# Side-chain substitutions in a minibinder against a double zinc ribbon protein

The starting design was a 63-residue minibinder that laid its first and third helices against a double zinc ribbon protein.

Starting binder: NNKIIVKILADIALALLEIYAEEKGIEGSEKAKKMKKEILKSAEKGEESIFKALDKLEKFINQ

Target: MKMMNNEEAMVELHECFNCLRFRSDLSVLNYKKALVLAIKALRKQIPMKPNNIKDILDFSGNYYTSRGNCPMCGRERVSKSDLYCDKCGQKFDWE

The two are predicted to dock like this:
Amino acid sequence: MKMMNNEEAMVELHECFNCLRFRSDLSVLNYKKALVLAIKALRKQIPMKPNNIKDILDFSGNYYTSRGNCPMCGRERVSKSDLYCDKCGQKFDWE
Amino acid sequence: NNKIIVKILADIALALLEIYAEEKGIEGSEKAKKMKKEILKSAEKGEESIFKALDKLEKFINQ
């Protein structure tokens, strides 16, 4: 089974959206809206680096963790242990 | 890398603006032209900017 990554899926869904672009009847409007929603959700699965990353040290001065802000919605106090923003669903890249 | 995602997000933001403008009867108005220009400027700034612009547009339309 071949696997499609999230960026490739966004491209394919955008192609579907464009196939419907010239149609304006009500039956197509919901398809367009659903495709936009799906494309936005897929973008959130592509990792983004948090903003304002700060490293936190333990009592001995050794690295403990990192914290920052969600780059998509601005949610404060996201932690390196968080894979996703609990407010907006954006996936993080802590690397 | 980011260019294709920026293009996709900009295209769907412009399409949403078209739908909104038709529903409100403001196609070709100065307001619609200004909103289009802001979307295009956001796309020029990069992927994060255009995503935020798209998200803001959707919230505005759905209120």
């Amino acid at each position: 089974m071949k696997m499609m990554n999230n960026e490739e899926a966004m491209v394919e869904l955008h192609e579907c959206f464009n196939c419907l672009r010239f149609r304006s009847d009500l039956s197509v409007l919901n398809y367009k809206k659903a495709l936009v929603l799906a494309i936005k959700a897929l973008r959130k699965q592509i990792p983004m680096k948090p903003n304002n990353i700060k490293d936190i040290l333990d009592f001995s001065g050794n690295y403990y963790t990192s914290r920052g802000n969600c780059p998509m919605c601005g949610r404060e106090r996201v932690s390196k242990s968080d894979l996703y923003c609990d407010k907006c669903g954006q996936k993080f890249d802590w690397e | 890398n980011n260019k294709i995602i920026v293009k996709i997000l900009a295209d769907i933001a412009l399409a949403l603006l078209e739908i909104y403008a038709e529903e409100k009867g403001i196609e070709g108005s100065e307001k619609a032209k200004k909103m289009k220009k802001e979307i295009l400027k956001s796309a020029e700034k990069g992927e994060e900017s255009i995503f935020k612009a798209l998200d803001k547009l959707e919230k505005f339309i759905n209120q």

Helix 1 followed the target's helical surface. Binder Ile5 lay against target Glu7 and Arg43, and binder Ile8 against target Met10, Val11 and His14, a histidine that also formed a hydrogen bond with binder Asp11. Further along, the binder's Ile12, Ala15 and Leu16 covered a hydrophobic patch made by target Phe17, Val36 and Ile39. On helix 3, binder Glu47 paired with target Arg43, and binder Asp55 and Glu58 with target Lys40, while binder Phe51 sat among target Lys40, Arg43, Lys44 and the loop residue Met72.

All structures and effects on binding described here were computed by a predictive model, not measured. Each variant was made from, and compared with, the best design up to that point, called the template.

## Leu16Asp/Ile19Phe

On helix 1, Leu16 rested on target Val36, and Ile19 only grazed target Leu29 and Lys32. The variant was predicted to bind far better and became the template.

The binder shifted on the target. Asp16 formed a salt bridge with target Lys40, and Phe19 lay across target Leu29, Lys32 and Lys33. The ring probably suited the leucine and the long aliphatic stems of the lysines, although its contribution could not be separated from that of the new charge pair.

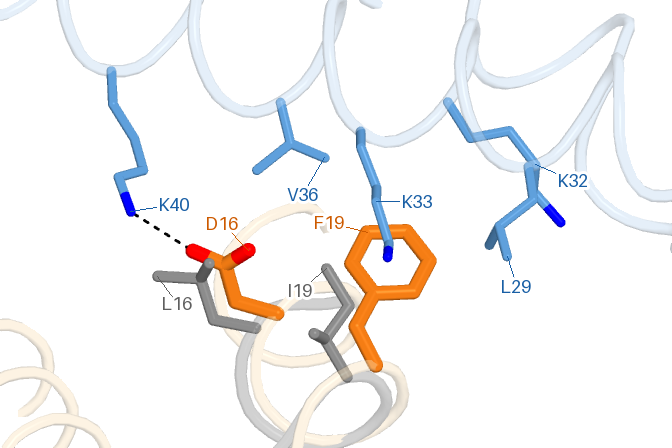
Leu16Asp/Ile19Phe near target Leu29, Lys32, Lys33 and Lys40, with the old binder laid onto the new pose, old side chains in gray, new ones in orange and target residues in blue. Dashes in these pictures mark polar contacts in a single prediction; the text counts only contacts that most of the models share.

## Ile12Tyr/Asp16Ser/Glu58Tyr

Ile12 nestled against target Val36, Ile39 and Lys40; that lysine also paired with binder Asp16 and was brushed by Glu58 of helix 3. Together these substitutions were predicted to weaken binding greatly, and they were dropped.

No reliable placement emerged. Crowding at position 12 and loss of the Asp16 charge were both plausible causes.

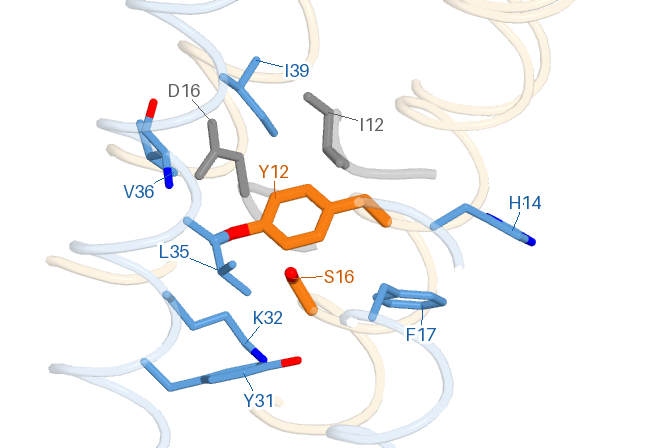
Ile12Tyr and Asp16Ser beside target His14, Phe17, Val36 and Ile39.

## Ile8Leu/Asp16Trp

Ile8 contacted target Met10, Val11 and His14, while Asp16 held its salt bridge to target Lys40. Predicted binding was far worse, so the template stood.

The binder could not be positioned with confidence. Replacing a small acid with a bulky indole seemed the likelier problem, though the leucine was not tested alone.

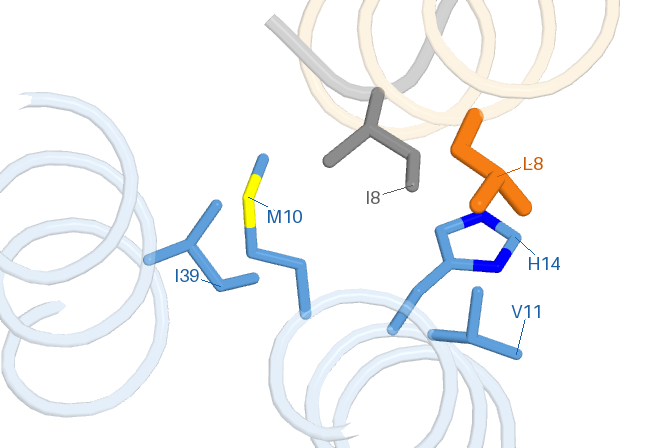
Ile8Leu with target Met10, Val11, His14 and Ile39.

## Ile12Trp/Glu58Leu

This pair replaced the isoleucine lying on target Val36, Ile39 and Lys40, and the glutamate at the fringe of that lysine. The variant was predicted to bind much worse and was set aside.

Its position on the target was uncertain. Tryptophan may have been too large for a site so central to the interface.

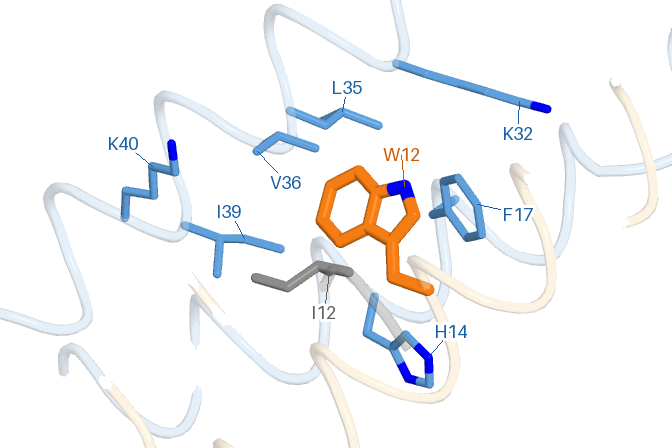
Ile12Trp among target His14, Phe17, Val36, Ile39 and Lys40.

## Ile12Leu/Glu58Asp

Here Ile12, on the target's hydrophobic patch, became its isomer, and Glu58, just within reach of target Lys40, lost a methylene. Predicted binding was essentially unchanged, and the template was retained.

Leu12 kept target Val36 and Ile39 but lost Lys40, and Asp58 made no persistent contact. Preserving the chemical character of both residues was apparently enough in this template.

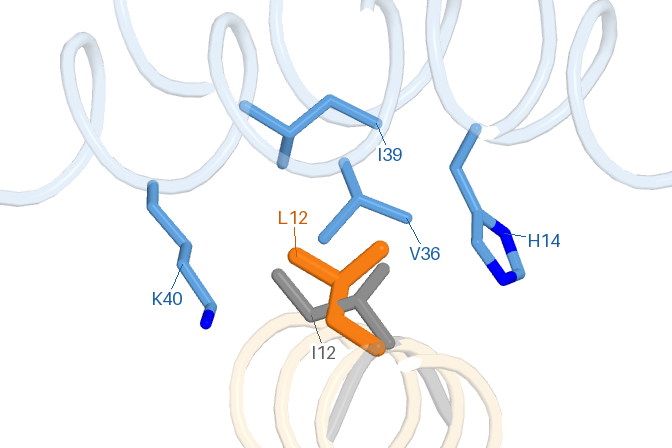
Ile12Leu against target His14, Val36, Ile39 and Lys40.

## Asp11Gln

Asp11 on helix 1 leaned on target His14, hydrogen-bonded to it, and formed a salt bridge with target Arg21. Glutamine was predicted to weaken binding and was not kept.

Gln11 preserved the hydrogen bond but lost the packing and the salt bridge. This single substitution suggested that a short, negatively charged side chain offered more here than hydrogen bonding alone.

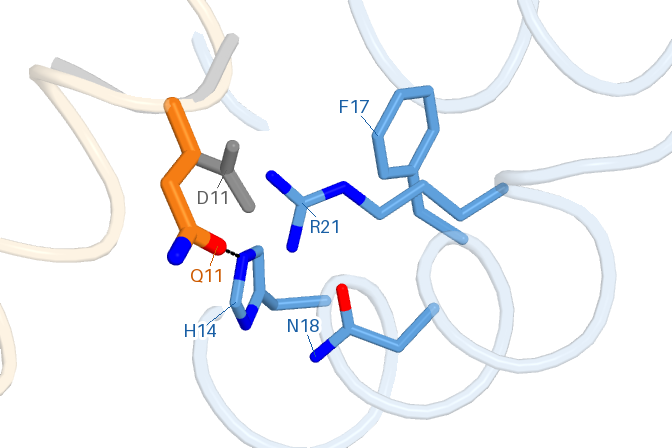
Asp11Gln near target His14, Phe17, Asn18 and Arg21.

## Phe19His

The ring of Phe19 covered target Leu29, Lys32 and Lys33. With histidine in its place, the design was predicted to bind far worse, so phenylalanine stayed.

His19 made only glancing contact with target Lys33. A smaller, more polar ring seemed unable to cover this surface, which pointed to Phe19 as a hydrophobic anchor.

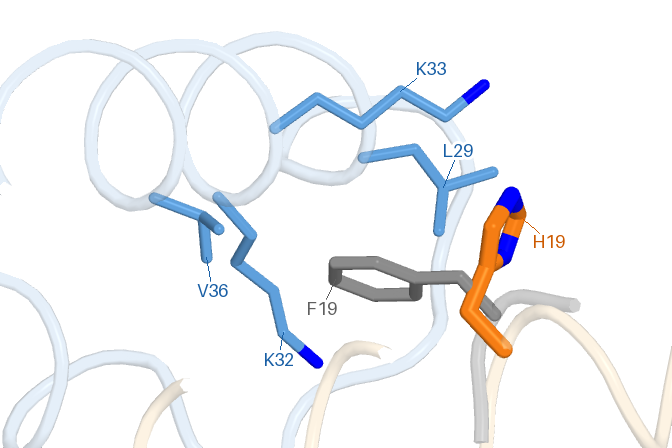
Phe19His facing target Leu29, Lys32, Lys33 and Val36.

## Leu9Ala/Asp55Ser

Leu9 on helix 1 lay against target Arg43, and Asp55 on helix 3 skimmed target Cys73. The pair was predicted to strengthen binding and was carried forward.

Ser55 hydrogen-bonded to the backbone of target Pro71 and Met72 and rested against the methionine, while Ala9 hardly reached target Arg43. Binder Ile12 gained target His14 and Phe17, although binder Glu47 lost its salt bridge. A small hydroxyl probably suited the loop backbone better than a carboxylate, but the alanine may also have let helix 1 settle.

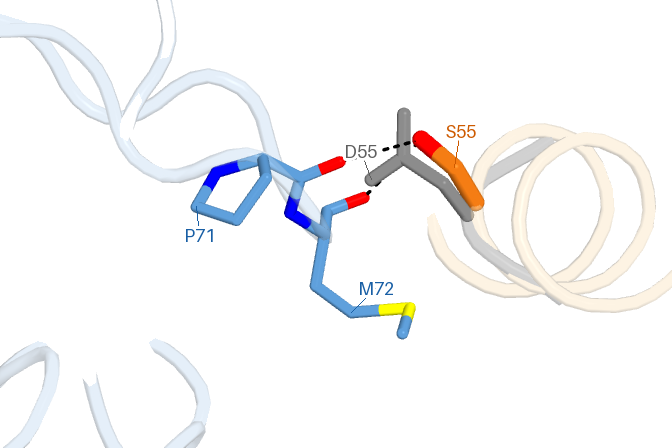
Asp55Ser beside target Pro71 and Met72, with the old binder laid onto the new pose.

## Phe19Met/Glu58Leu

In the new template, Phe19 touched target Leu29, Lys32, Lys33 and Val36. Glu58 now formed a salt bridge with target Lys44 and lay against target Met72 and Cys73. The variant was predicted to bind much worse and was discarded.

There was no dependable model of the complex. Losing the flat ring and a charge pair together could have loosened both helices.

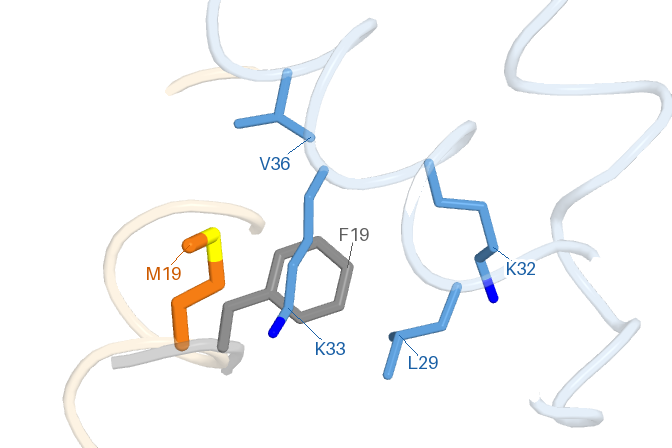
Phe19Met near target Leu29, Lys32, Lys33 and Val36, with the variant laid onto the template's pose.

## Ile4Met/Asp16Tyr/Ser55Phe

Ile4, early in helix 1, brushed target Val11; Asp16 engaged target Val36 and Lys40; and Ser55 bonded to the target's loop backbone. These substitutions were predicted to weaken binding severely, and none was retained.

The binder found no well-defined position. Aromatics had replaced two small polar residues, presumably adding crowding while removing their bonds.

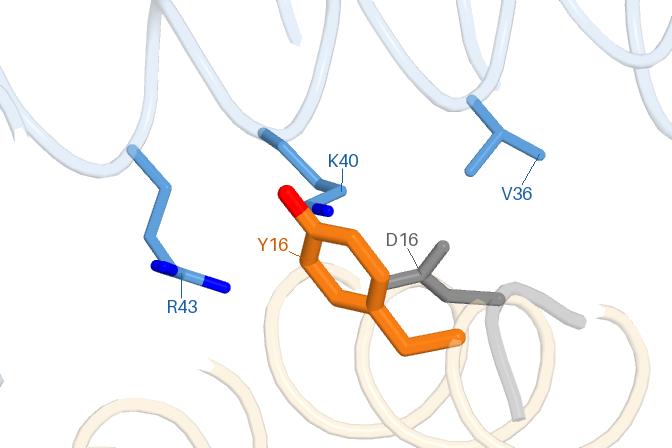
Asp16Tyr near target Val36, Lys40 and Arg43, with the variant laid onto the template's pose.

## Ala9Phe/Ile12Met

Ala9 sat at the edge of target Arg43, and Ile12 fitted among target His14, Phe17, Val36 and Ile39. The variant was predicted to bind worse, leaving the template in place.

Phe9 reached target Lys40 and Arg43, but Met12 lost target His14, and binder Asp16 no longer packed against target Val36 and Lys40. The ring's new contacts may have come at the expense of a better fit nearby.

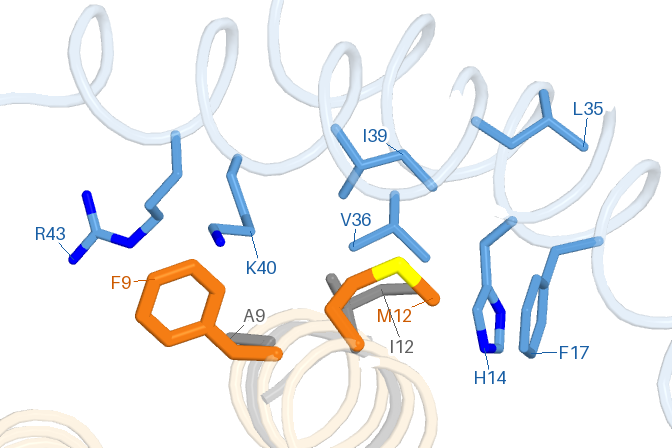
Ala9Phe/Ile12Met with target His14, Phe17, Val36, Ile39, Lys40 and Arg43.

## Ala15Asn/Glu58Asn

Ala15 on helix 1 touched target Phe17, and Glu58 engaged target Lys44, Met72 and Cys73. Predicted binding weakened, and the pair was dropped.

Asn15 still met target Phe17, whereas Asn58 had no lasting partner. The missing salt bridge was a likely cause, though packing also changed around binder Ile12 and Asp16.

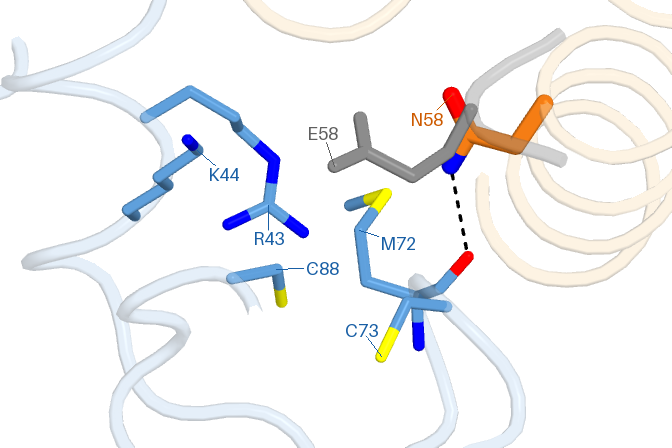
Glu58Asn near target Lys44, Met72 and Cys73.

## Asp11Trp/Leu54Tyr/Glu58Asp

Asp11 bonded to target His14 and Arg21. On helix 3, Leu54 lay against target Arg43 and Met72, and Glu58 paired with target Lys44. This variant was predicted to bind far worse and went no further.

Its placement was too uncertain to assign contacts. Tryptophan removed a charge that Asp11Gln had already suggested was useful, and the larger tyrosine or shorter aspartate may have added to the cost.

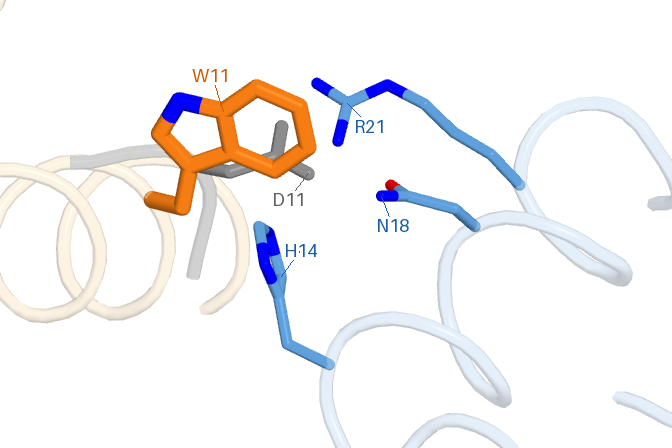
Asp11Trp beside target His14, Asn18 and Arg21.

## Ile12Phe/Phe51Met/Ser55Pro

Ile12 occupied the target's hydrophobic patch, Phe51 touched target Arg43 and Met48, and Ser55 bonded to the backbone of target Pro71 and Met72. The combination was predicted to weaken binding sharply and was not adopted.

Phe12 added target Leu35 to its neighbors, Met51 kept only target Met48, and Pro55 touched target Met72 without the hydrogen bonds. Binder Lys59 also lost target Cys73. Proline, which has no hydrogen-bond donor and can distort a helix, was a reasonable suspect.

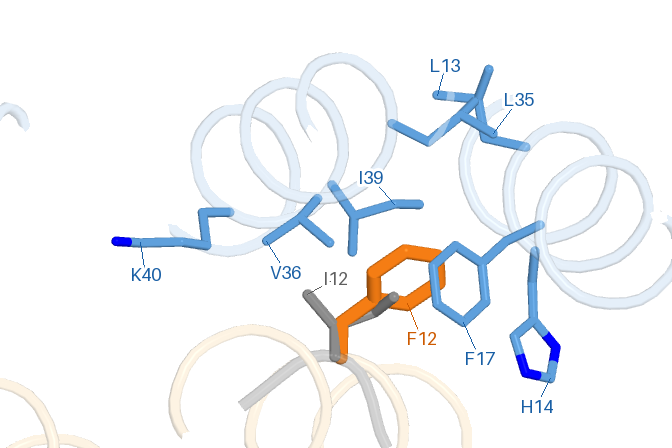
Ile12Phe among target His14, Phe17, Leu35, Val36 and Ile39.

## Ile8Val/Ile12Leu

Ile8 covered target Met10, Val11 and His14, and one turn along, Ile12 spanned target His14, Phe17, Val36 and Ile39. The variant was predicted to bind worse, so both isoleucines stayed.

Val8 lost target Val11, and Leu12 traded target His14 and Phe17 for Lys40. Leucine had been tolerated earlier, when Ile12 did not pack against those rings, so it may have had more to lose now. The shorter valine could equally have been responsible.

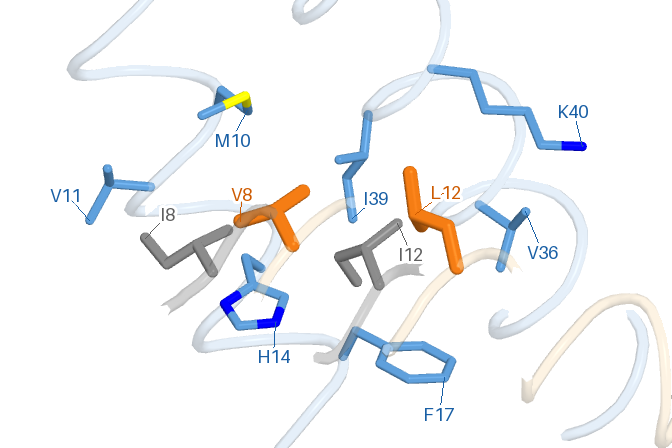
Ile8Val/Ile12Leu with target Met10, Val11, His14, Phe17, Val36 and Ile39.

## Ile4Arg/Ile61Gln/Asn62Gln

Ile4 scarcely reached target Val11, and neither Ile61 on helix 3 nor Asn62 just beyond it had a regular target contact. This variant was predicted to bind better and became the template.

Arg4 lay against target Val11, Gln61 grazed target Lys40, and Gln62 grazed target Cys73 and Lys87. Binder Asp11 also regained its packing against target His14. Arginine's longer reach may have helped, but its effect was not separated from that of the glutamines.

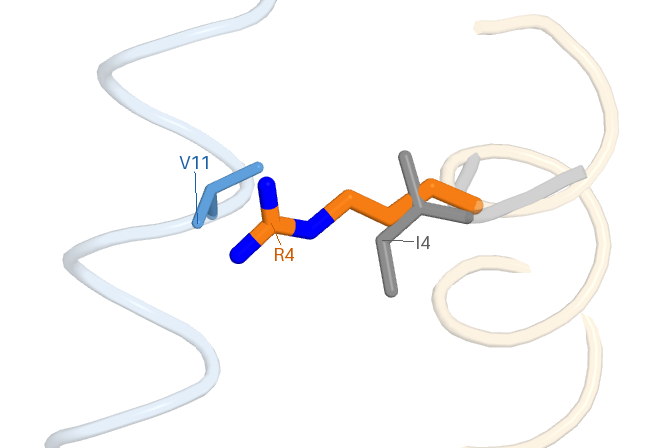
Ile4Arg next to target Val11.

## Leu54Val/Glu58Lys

Leu54 contacted target Arg43 and Met72, while Glu58 paired with target Lys44 beside the loop. The substitutions were predicted to weaken binding and were left behind.

Val54 made only marginal contact with target Met72, as did Lys58 with target Cys88, and binder Ser55 lost its hydrogen bonds to the loop backbone. A shorter hydrophobe and a reversed charge probably loosened this end of helix 3.

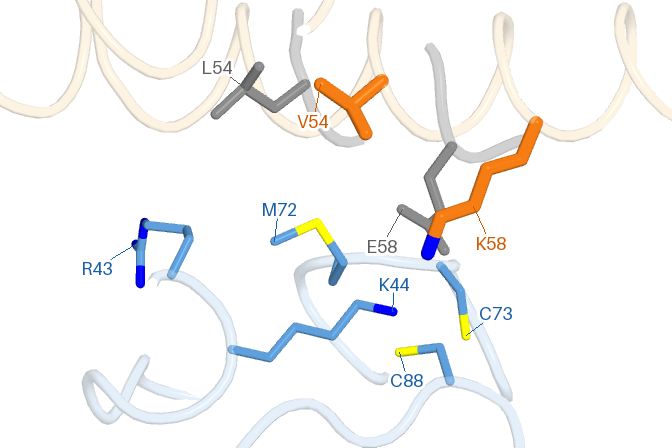
Leu54Val/Glu58Lys near target Arg43, Lys44, Met72, Cys73 and Cys88.

## Phe51Asn

Phe51 on helix 3 rested against target Arg43, Ile46 and Met48. Asparagine was predicted to strengthen binding and was kept.

Asn51 hydrogen-bonded to target Arg43 and still touched target Met48. Binder Ala9 now packed against the same arginine, while binder Ile8 lost target Met10. A compact polar partner apparently suited the arginine better than a large ring did.

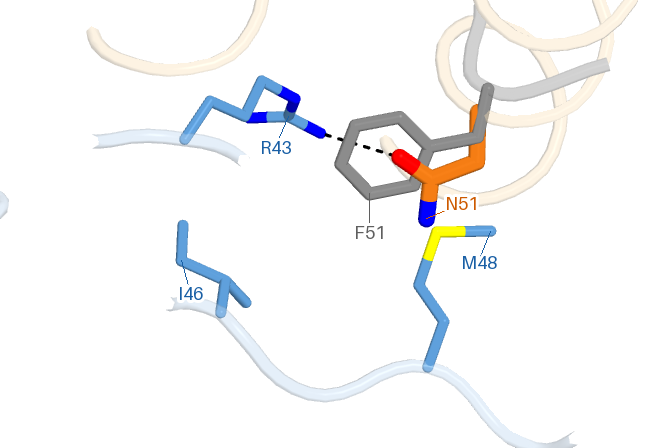
Phe51Asn with target Arg43, Ile46 and Met48.

## The final design and what the target favored

The Phe51Asn variant was the best overall. It had a confidently modelled interface and was predicted to bind far better than the starting design, from which it differed by Ile4Arg/Leu9Ala/Leu16Asp/Ile19Phe/Phe51Asn/Asp55Ser/Ile61Gln/Asn62Gln.

Final binder: NNKRIVKIAADIALADLEFYAEEKGIEGSEKAKKMKKEILKSAEKGEESINKALSKLEKFQQQ

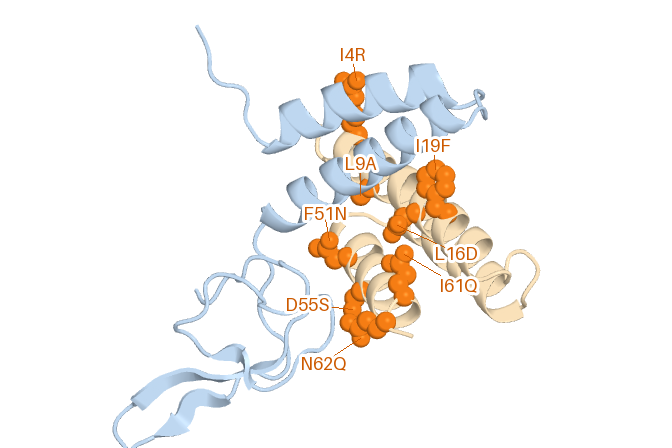
The final complex, with the target in pale blue, the binder in pale orange and side chains that differ from the start as orange spheres.

On helix 1, the predictions favored a closely fitted hydrophobic stripe: Ile8 against target Val11 and His14, Ile12 among target His14, Phe17, Val36 and Ile39, and Phe19 across target Leu29, Lys32, Lys33 and Val36, with alanines at positions 9 and 15. Complementary charges bordered it, Asp11 for target Arg21 and Asp16 for target Lys40, and in the final model Arg4 paired with target Glu15.

On helix 3, they favored small hydrogen-bonding residues, Asn51 for target Arg43 and Ser55 for the target's loop backbone, together with Leu54 against target Arg43 and Met72, and Glu58 opposite target Lys44.

The clearest things to avoid, each tested alone, were a neutral glutamine at binder position 11 and histidine at 19. Predicted binding also fell whenever a variant carried an aromatic at 12 or 16, or gave up Ser55 or the Glu58 salt bridge to target Lys44, although those changes always came with other substitutions.